# Mutations in a minibinder against ribonuclease VapC

The target was bacterial ribonuclease VapC.

Target sequence: MILYLDTSSLVKLYVVEPGSDDVQRLVERAELVSTSVVAYAETRAALARRRRERSLAPAGYRRAKAAFEADWPRLLTLEVAEPLARRAGDLAELHRLRGFDALHLASYLTVKEEFAGETVRFSAADRALERTARRAAASRRPRSGGDPA

Starting binder sequence: PGWLDTEAYRERAQRALDRVVPTIAARIRRESADLGIGLGEVLAILYAIREKLKSDFPRELFASAIEKYEAAQ

Predicted complex (target, then binder):
Amino acid sequence: MILYLDTSSLVKLYVVEPGSDDVQRLVERAELVSTSVVAYAETRAALARRRRERSLAPAGYRRAKAAFEADWPRLLTLEVAEPLARRAGDLAELHRLRGFDALHLASYLTVKEEFAGETVRFSAADRALERTARRAAASRRPRSGGDPA
Amino acid sequence: PGWLDTEAYRERAQRALDRVVPTIAARIRRESADLGIGLGEVLAILYAIREKLKSDFPRELFASAIEKYEAAQ
């Protein structure tokens, strides 16, 4: 199983909060973990915010940041070239998404298409975004040899 | 000390790419059936895909999967 994490799910690996156990179990089952390159900045900002708001103690922040940095080179990251950005724009219009939610959705669909013979799952904290991802994946027909997620 | 910075993850990721590379190769052959491409051209395309991976970890695993694909031909 290939697992695409949006930033809200990715952060749950490095901080203990509601849903962290579920994301950890998904990652333990995953064979490849994938996300967008934009998730680097988003995750770093999310950890820094939790430190400023005192949701993480200084030592907890340092551990979370170090663990994220150790994992980042092992994620399959999607770049954001113009064709992907244009696809995200279309998805944002169609599904009423925020820009970065649309980028994550576009990135997920790209992974699903490139790995058409594999199960590809989408994980986000926003249940509406997860439902949107399932609907978008179901409405697309596999190219040659693909399975739906 | 991350979730993916483990040998267990590396082994799972390698197994996934070992499955994925032959599937990509089969798709290349089907989409290029009218062109009559051989193994050499299929491998060149697979290595071009590898070069688009930006981190050493996925690049190394993909390269190993390509070598296994070639050896099985």
């Amino acid at each position: 199983m290939i697992l695409y994490l949006d930033t809200s799910s990715l952060v749950k690996l490095y901080v203990v909060e509601p849903g962290s156990d579920d994301v950890q179990r998904l990652v333990e089952r995953a064979e490849l973990v994938s996300t967008s390159v934009v998730a680097y900045a988003e995750t770093r900002a999310a950890l820094a915010r939790r430190r400023r708001e005192r949701s993480l103690a200084p030592a907890g922040y340092r551990r979370a940041k170090a663990a994220f940095e150790a994992d980042w080179p092992r994620l399959l990251t999607l770049e954001v070239a113009e064709p992907l950005a244009r696809r995200a724009g279309d998805l944002a219009e169609l599904h009423r998404l925020r820009g970065f939610d649309a980028l994550h959705l576009a990135s997920y669909l790209t992974v699903k298409e490139e790995f058409a013979g594999e199960t590809v799952r989408f994980s986000a904290a926003d249940r509406a975004l997860e439902r949107t991802a399932r609907r978008a994946a179901a409405s697309r027909r596999p190219r040659s040899g693909g399975d739906p997620a | 000390p991350g979730w993916l910075d483990t040998e267990a993850y590396r082994e799972r990721a390698q197994r996934a790419l070992d499955r994925v590379v032959p599937t990509i190769a089969a798709r290349i052959r089907r989409e290029s059936a009218d062109l009559g491409i051989g193994l050499g051209e299929v491998l060149a395309i697979l290595y071009a895909i590898r070069e688009k991976l930006k981190s050493d970890f996925p690049r190394e695993l993909f390269a190993s999967a390509i070598e296994k694909y070639e050896a099985a031909q």

All structures and binding changes described here were predicted computationally, not observed in experiments.

## R12P/R19Q/S55D

Under R12P/R19Q/S55D, predicted binding was far worse than for the starting binder, the initial working design. Binder R12 had hydrogen-bonded to the backbone of target V27 and A30, R19 had formed salt bridges with target E31 and E118, and S55 had grazed target P73. The candidate could not be placed reliably. Proline cannot donate those hydrogen bonds and may have distorted the first helix.

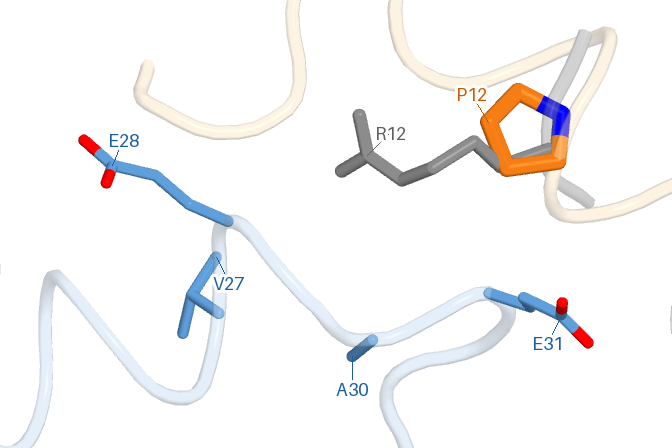
R12P near target V27, A30 and E31, with the old side chain gray, the new one orange and target residues blue. Throughout, dashed lines are the polar contacts of just the one model drawn; the text goes by what most predictions agree on, which may be fewer bonds.

## L4T/A16V/R30K

L4T/A16V/R30K greatly weakened predicted binding. In the binder's opening loop, threonine hydrogen-bonded to target D71 but lost leucine's packing against target V33 and L75. Neighboring W3 shifted away from target Y14 and Q24, suggesting that leucine had helped seat the loop. V16 added contacts with target I2 and E118, while binder position 30 stayed outside the interface.

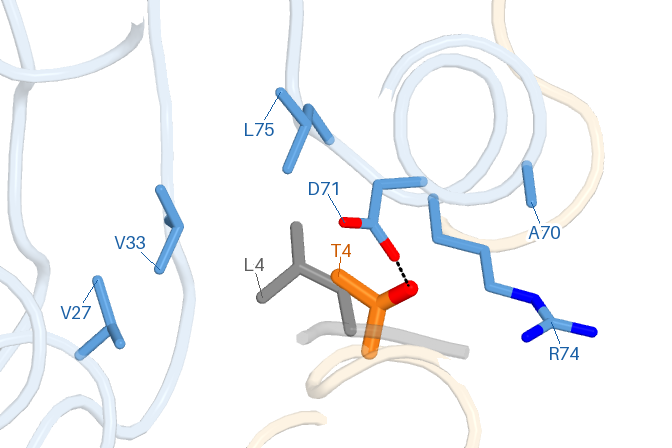
L4T among target V33, D71, R74 and L75.

## D5Y/Y9N/L17Y

With D5Y/Y9N/L17Y in place, modelled engagement was far poorer than with the working design. Binder position 5 lost its salt bridge to target R74. N9, probably too short, gave up tyrosine's packing against target L32 and V33 and its hydrogen bonds to the target backbone. Y17, like leucine, rested against target L32.

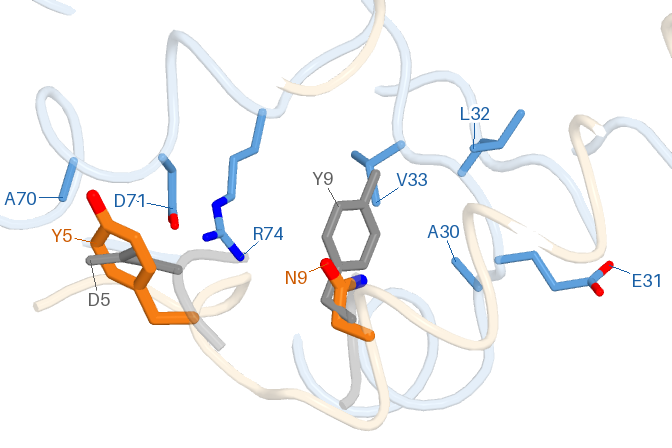
Y9N and D5Y beside target L32, V33, D71 and R74.

## Y9W/R12H

Predicted affinity for Y9W/R12H showed a steep decline from the working design. Binder W9 still lay against target L32 and V33 but, lacking tyrosine's hydroxyl, no longer bonded to the backbone of target V33 and R74. H12 kept the hydrogen bond to target A30 but not to V27. Aromatic bulk apparently did not compensate.

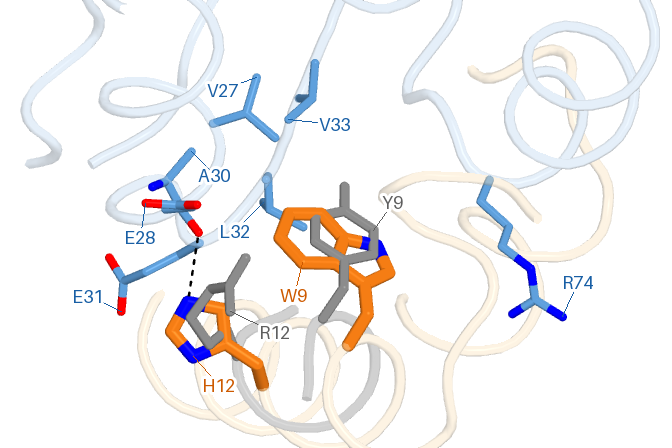
Y9W and R12H with target V27, A30, L32, V33 and R74.

## D5T/R15S/A16K

Under D5T/R15S/A16K, binding was expected to be much worse, and no dependable bound structure emerged. Threonine removed the charge that binder D5 had paired with target R74, while lysine put a long, charged chain where A16 had met target E31 and L32. Either could have hurt. Binder R15 had made no lasting contact.

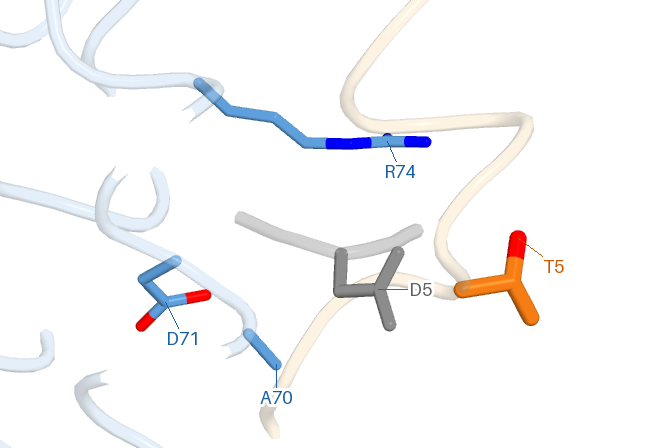
D5T, overlaid on the working design's pose, near target A70, D71 and R74.

## K54Q/P58N

K54Q/P58N improved predicted binding and became the working design. Binder Q54, in a loop, stayed against target E79 and added a hydrogen bond to it. In the third helix, P58 had only brushed target P73, whereas N58 bonded to the backbone of target L75. Binder S55 gained a bond to the backbone of target P73, although Y9 lost its bond to target R74. The amides plausibly suited these polar partners, but neither mutation was tested alone.

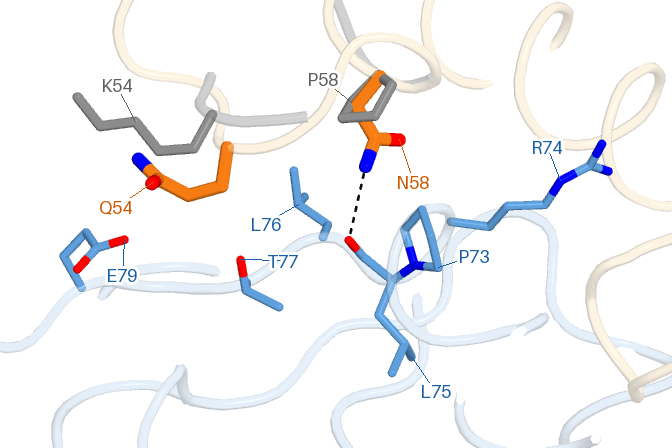
P58N and K54Q alongside target P73, L75 and E79.

## D5N/R10M/F57Y

With D5N/R10M/F57Y in place, the target was predicted to be engaged less well than by the new working design. Binder N5 replaced the salt bridge to target R74 with a hydrogen bond, so the lost charge may have mattered. M10 gave up a marginal contact with that arginine, and Y57 leaned on it as phenylalanine had.

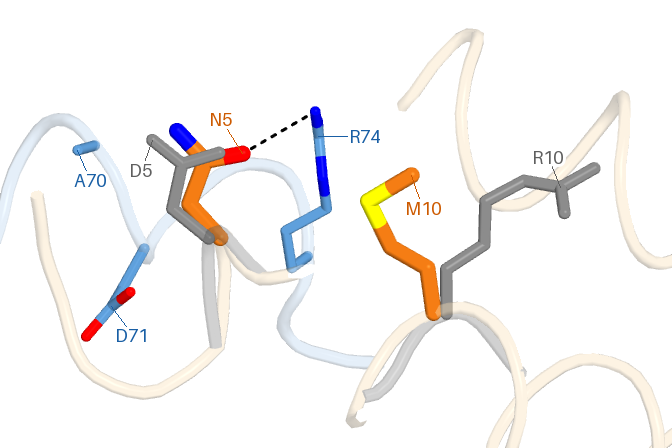
D5N and R10M near target A70, D71 and R74.

## R12F/F57I

For R12F/F57I, computed affinity fell far below that of the working design, and the binder's placement was uncertain. Phenylalanine could not reproduce the hydrogen bonds from binder R12 to target V27 and A30, and isoleucine removed the ring that had rested on target R74. Either loss may have contributed.

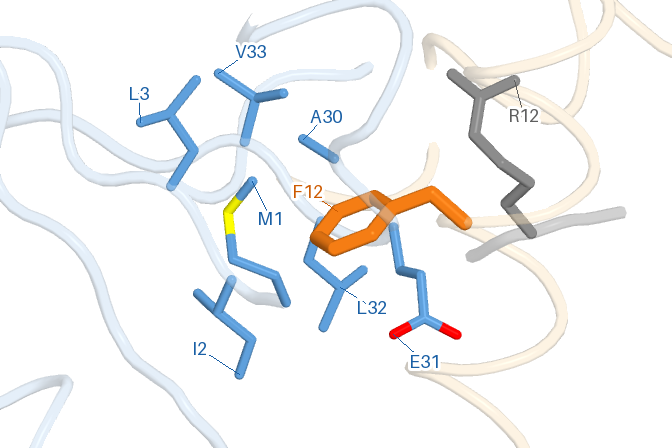
R12F, superimposed on the working design's pose, near target A30, E31 and L32.

## A16V/Q54K/N58D

Under A16V/Q54K/N58D, predicted binding was worse. Binder V16 reached target I2 but left L32. K54 and D58 lost the hydrogen bonds to target E79 and L75, respectively. Unlike asparagine, aspartate has no side-chain donor for a backbone carbonyl, which may explain part of the decline.

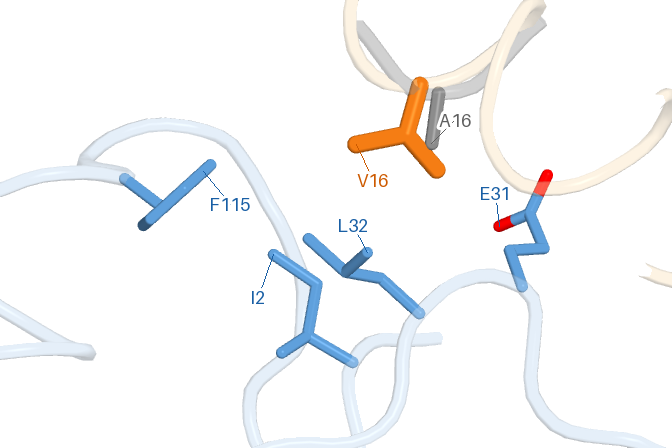
A16V among target I2, E31, L32 and F115.

## L17V/R19Y

L17V/R19Y weakened modelled binding. Binder V17 preserved the contact with target L32, but Y19 merely lay against target E118, where arginine had formed salt bridges with both E31 and E118. Losing a positive charge beside these glutamates was the likelier cause.

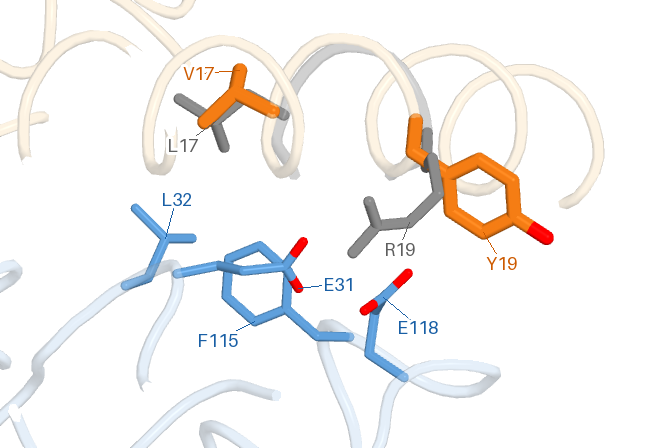
R19Y and L17V facing target E31, L32, F115 and E118.

## Y9R/A16K

With Y9R/A16K in place, predicted engagement was much poorer than with the working design, and the new contacts could not be established. Binder Y9 and A16 had both touched target L32, and Y9 had also bonded to the backbone of target V33. Charged side chains probably suited this hydrophobic strand poorly.

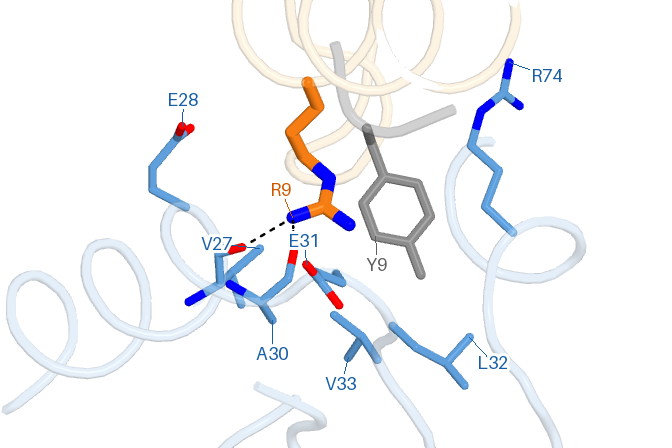
Y9R near target E31, L32, V33 and R74.

## A13I/L17A/F57Q

The affinity prediction for A13I/L17A/F57Q was a large decline. Binder I13 gained packing against target L32, but positions 16 and 17 lost theirs. Q57 added a hydrogen bond to target R74, while the backbone of binder L4 and T6 lost bonds to that residue. Poorer packing and a loosened loop may both have counted.

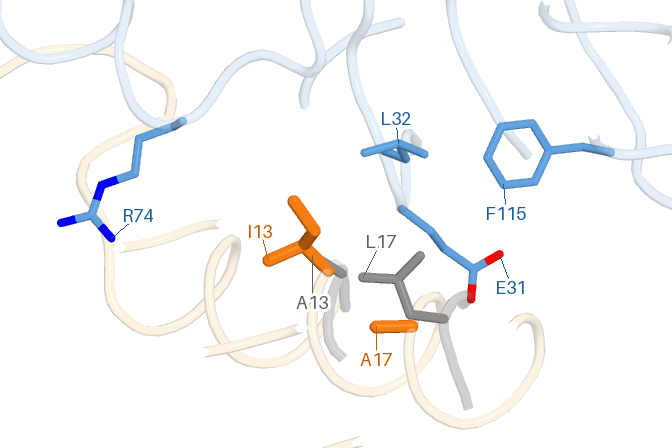
A13I and L17A with target E31, L32 and F115.

## W3I/F57Q

Under W3I/F57Q, computed binding was far worse. Binder W3 had nestled against target L13, Y14 and Q24 and hydrogen-bonded to the L13 backbone. Isoleucine, smaller and without a ring NH, kept only the L13 packing among these. Q57 again bonded to target R74 as binder L4 and T6 lost their bonds to it, so W3I could not be assigned the whole decline.

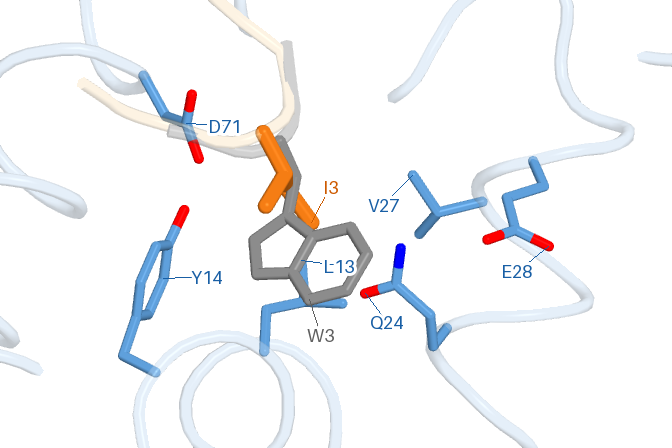
W3I beside target L13, Y14 and Q24.

## E11R/A16L/V20A

E11R/A16L/V20A improved predicted binding and was carried forward as the working design. Binder L16 kept alanine's contacts with target E31 and L32 and extended to I2, F115 and E118, apparently filling a largely hydrophobic patch. One helical turn away, A20 left target E118 but stayed against F115, perhaps making room for leucine. Binder L17 also reached target F115, while position 11 remained out of contact. No candidate separated these effects.

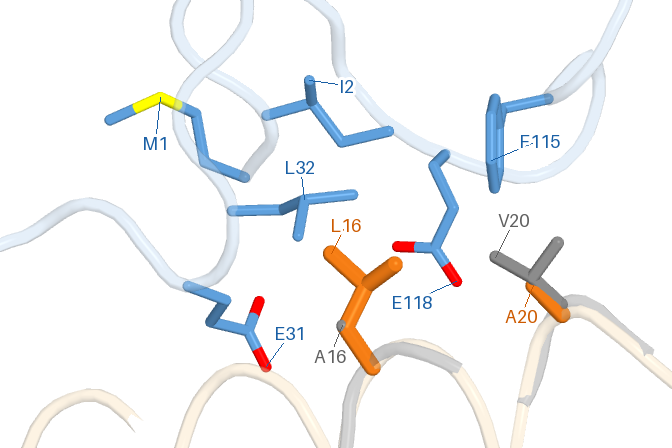
A16L and V20A among target I2, E31, L32, F115 and E118.

## L4F/F57L

With L4F/F57L in place, modelled engagement fell far short of the working design. Binder F4 kept leucine's packing partners and added target L13 and V27, but binder positions 4 to 6 lost their backbone hydrogen bonds to target D71 and R74. The larger ring may have displaced the loop. L57 still touched target R74.

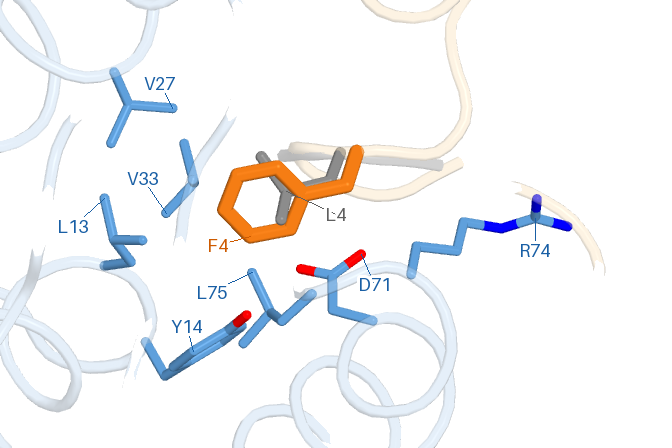
L4F among target L13, V27, V33, D71, R74 and L75.

## R12K/L16F

Predicted affinity for R12K/L16F declined from that of the working design. Binder K12 bonded to the backbone of target E28 as well as A30 but lost arginine's packing against E31. F16 touched the same residues as leucine, yet binder A13 lost its backbone bond to target E31, and L17 left target F115. The helix may have sat less snugly.

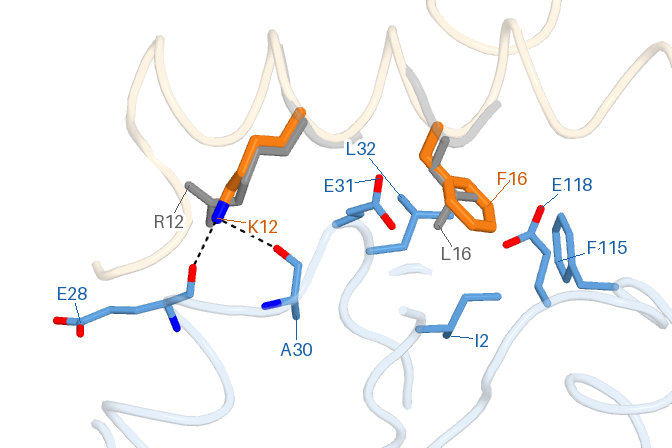
L16F and R12K with target I2, E28, A30, E31 and F115.

## The final design: E11R/A16L/V20A/K54Q/P58N

The best design overall combined K54Q/P58N with E11R/A16L/V20A. It was predicted to bind better than the starting binder, with a confidently modelled interface.

Final binder sequence: PGWLDTEAYRRRAQRLLDRAVPTIAARIRRESADLGIGLGEVLAILYAIREKLQSDFNRELFASAIEKYEAAQ

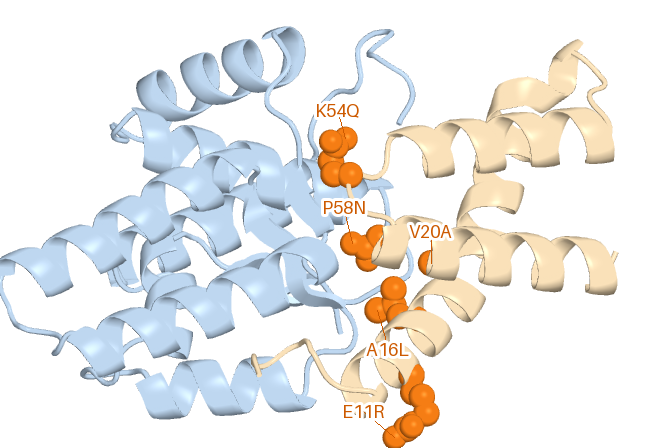
The final complex, with the target pale blue, the binder pale orange and side chains that differ from the start as orange spheres.

In the binder's opening loop, the predictions favored tryptophan at position 3 against target L13, Y14 and Q24, leucine at 4 against target V33 and L75, and aspartate at 5 beside target R74. Along the first helix, they favored tyrosine at 9 and arginine at 12, which combined packing with hydrogen bonds to the target backbone, and arginine at 19 beside target E31 and E118. Leucines at 16 and 17, with a small residue at 20, suited the patch around target I2, L32 and F115. Neutral amides at 54 and 58 were favored near target E79 and L75, as was phenylalanine at 57 against target R74.

Because mutations always came in groups, these preferences remained inferences. The predictions argued against proline at binder position 12, positive charge at 9 or 16, removing the salt bridges, and adding bulk at the expense of backbone hydrogen bonds to target E31, D71 and R74.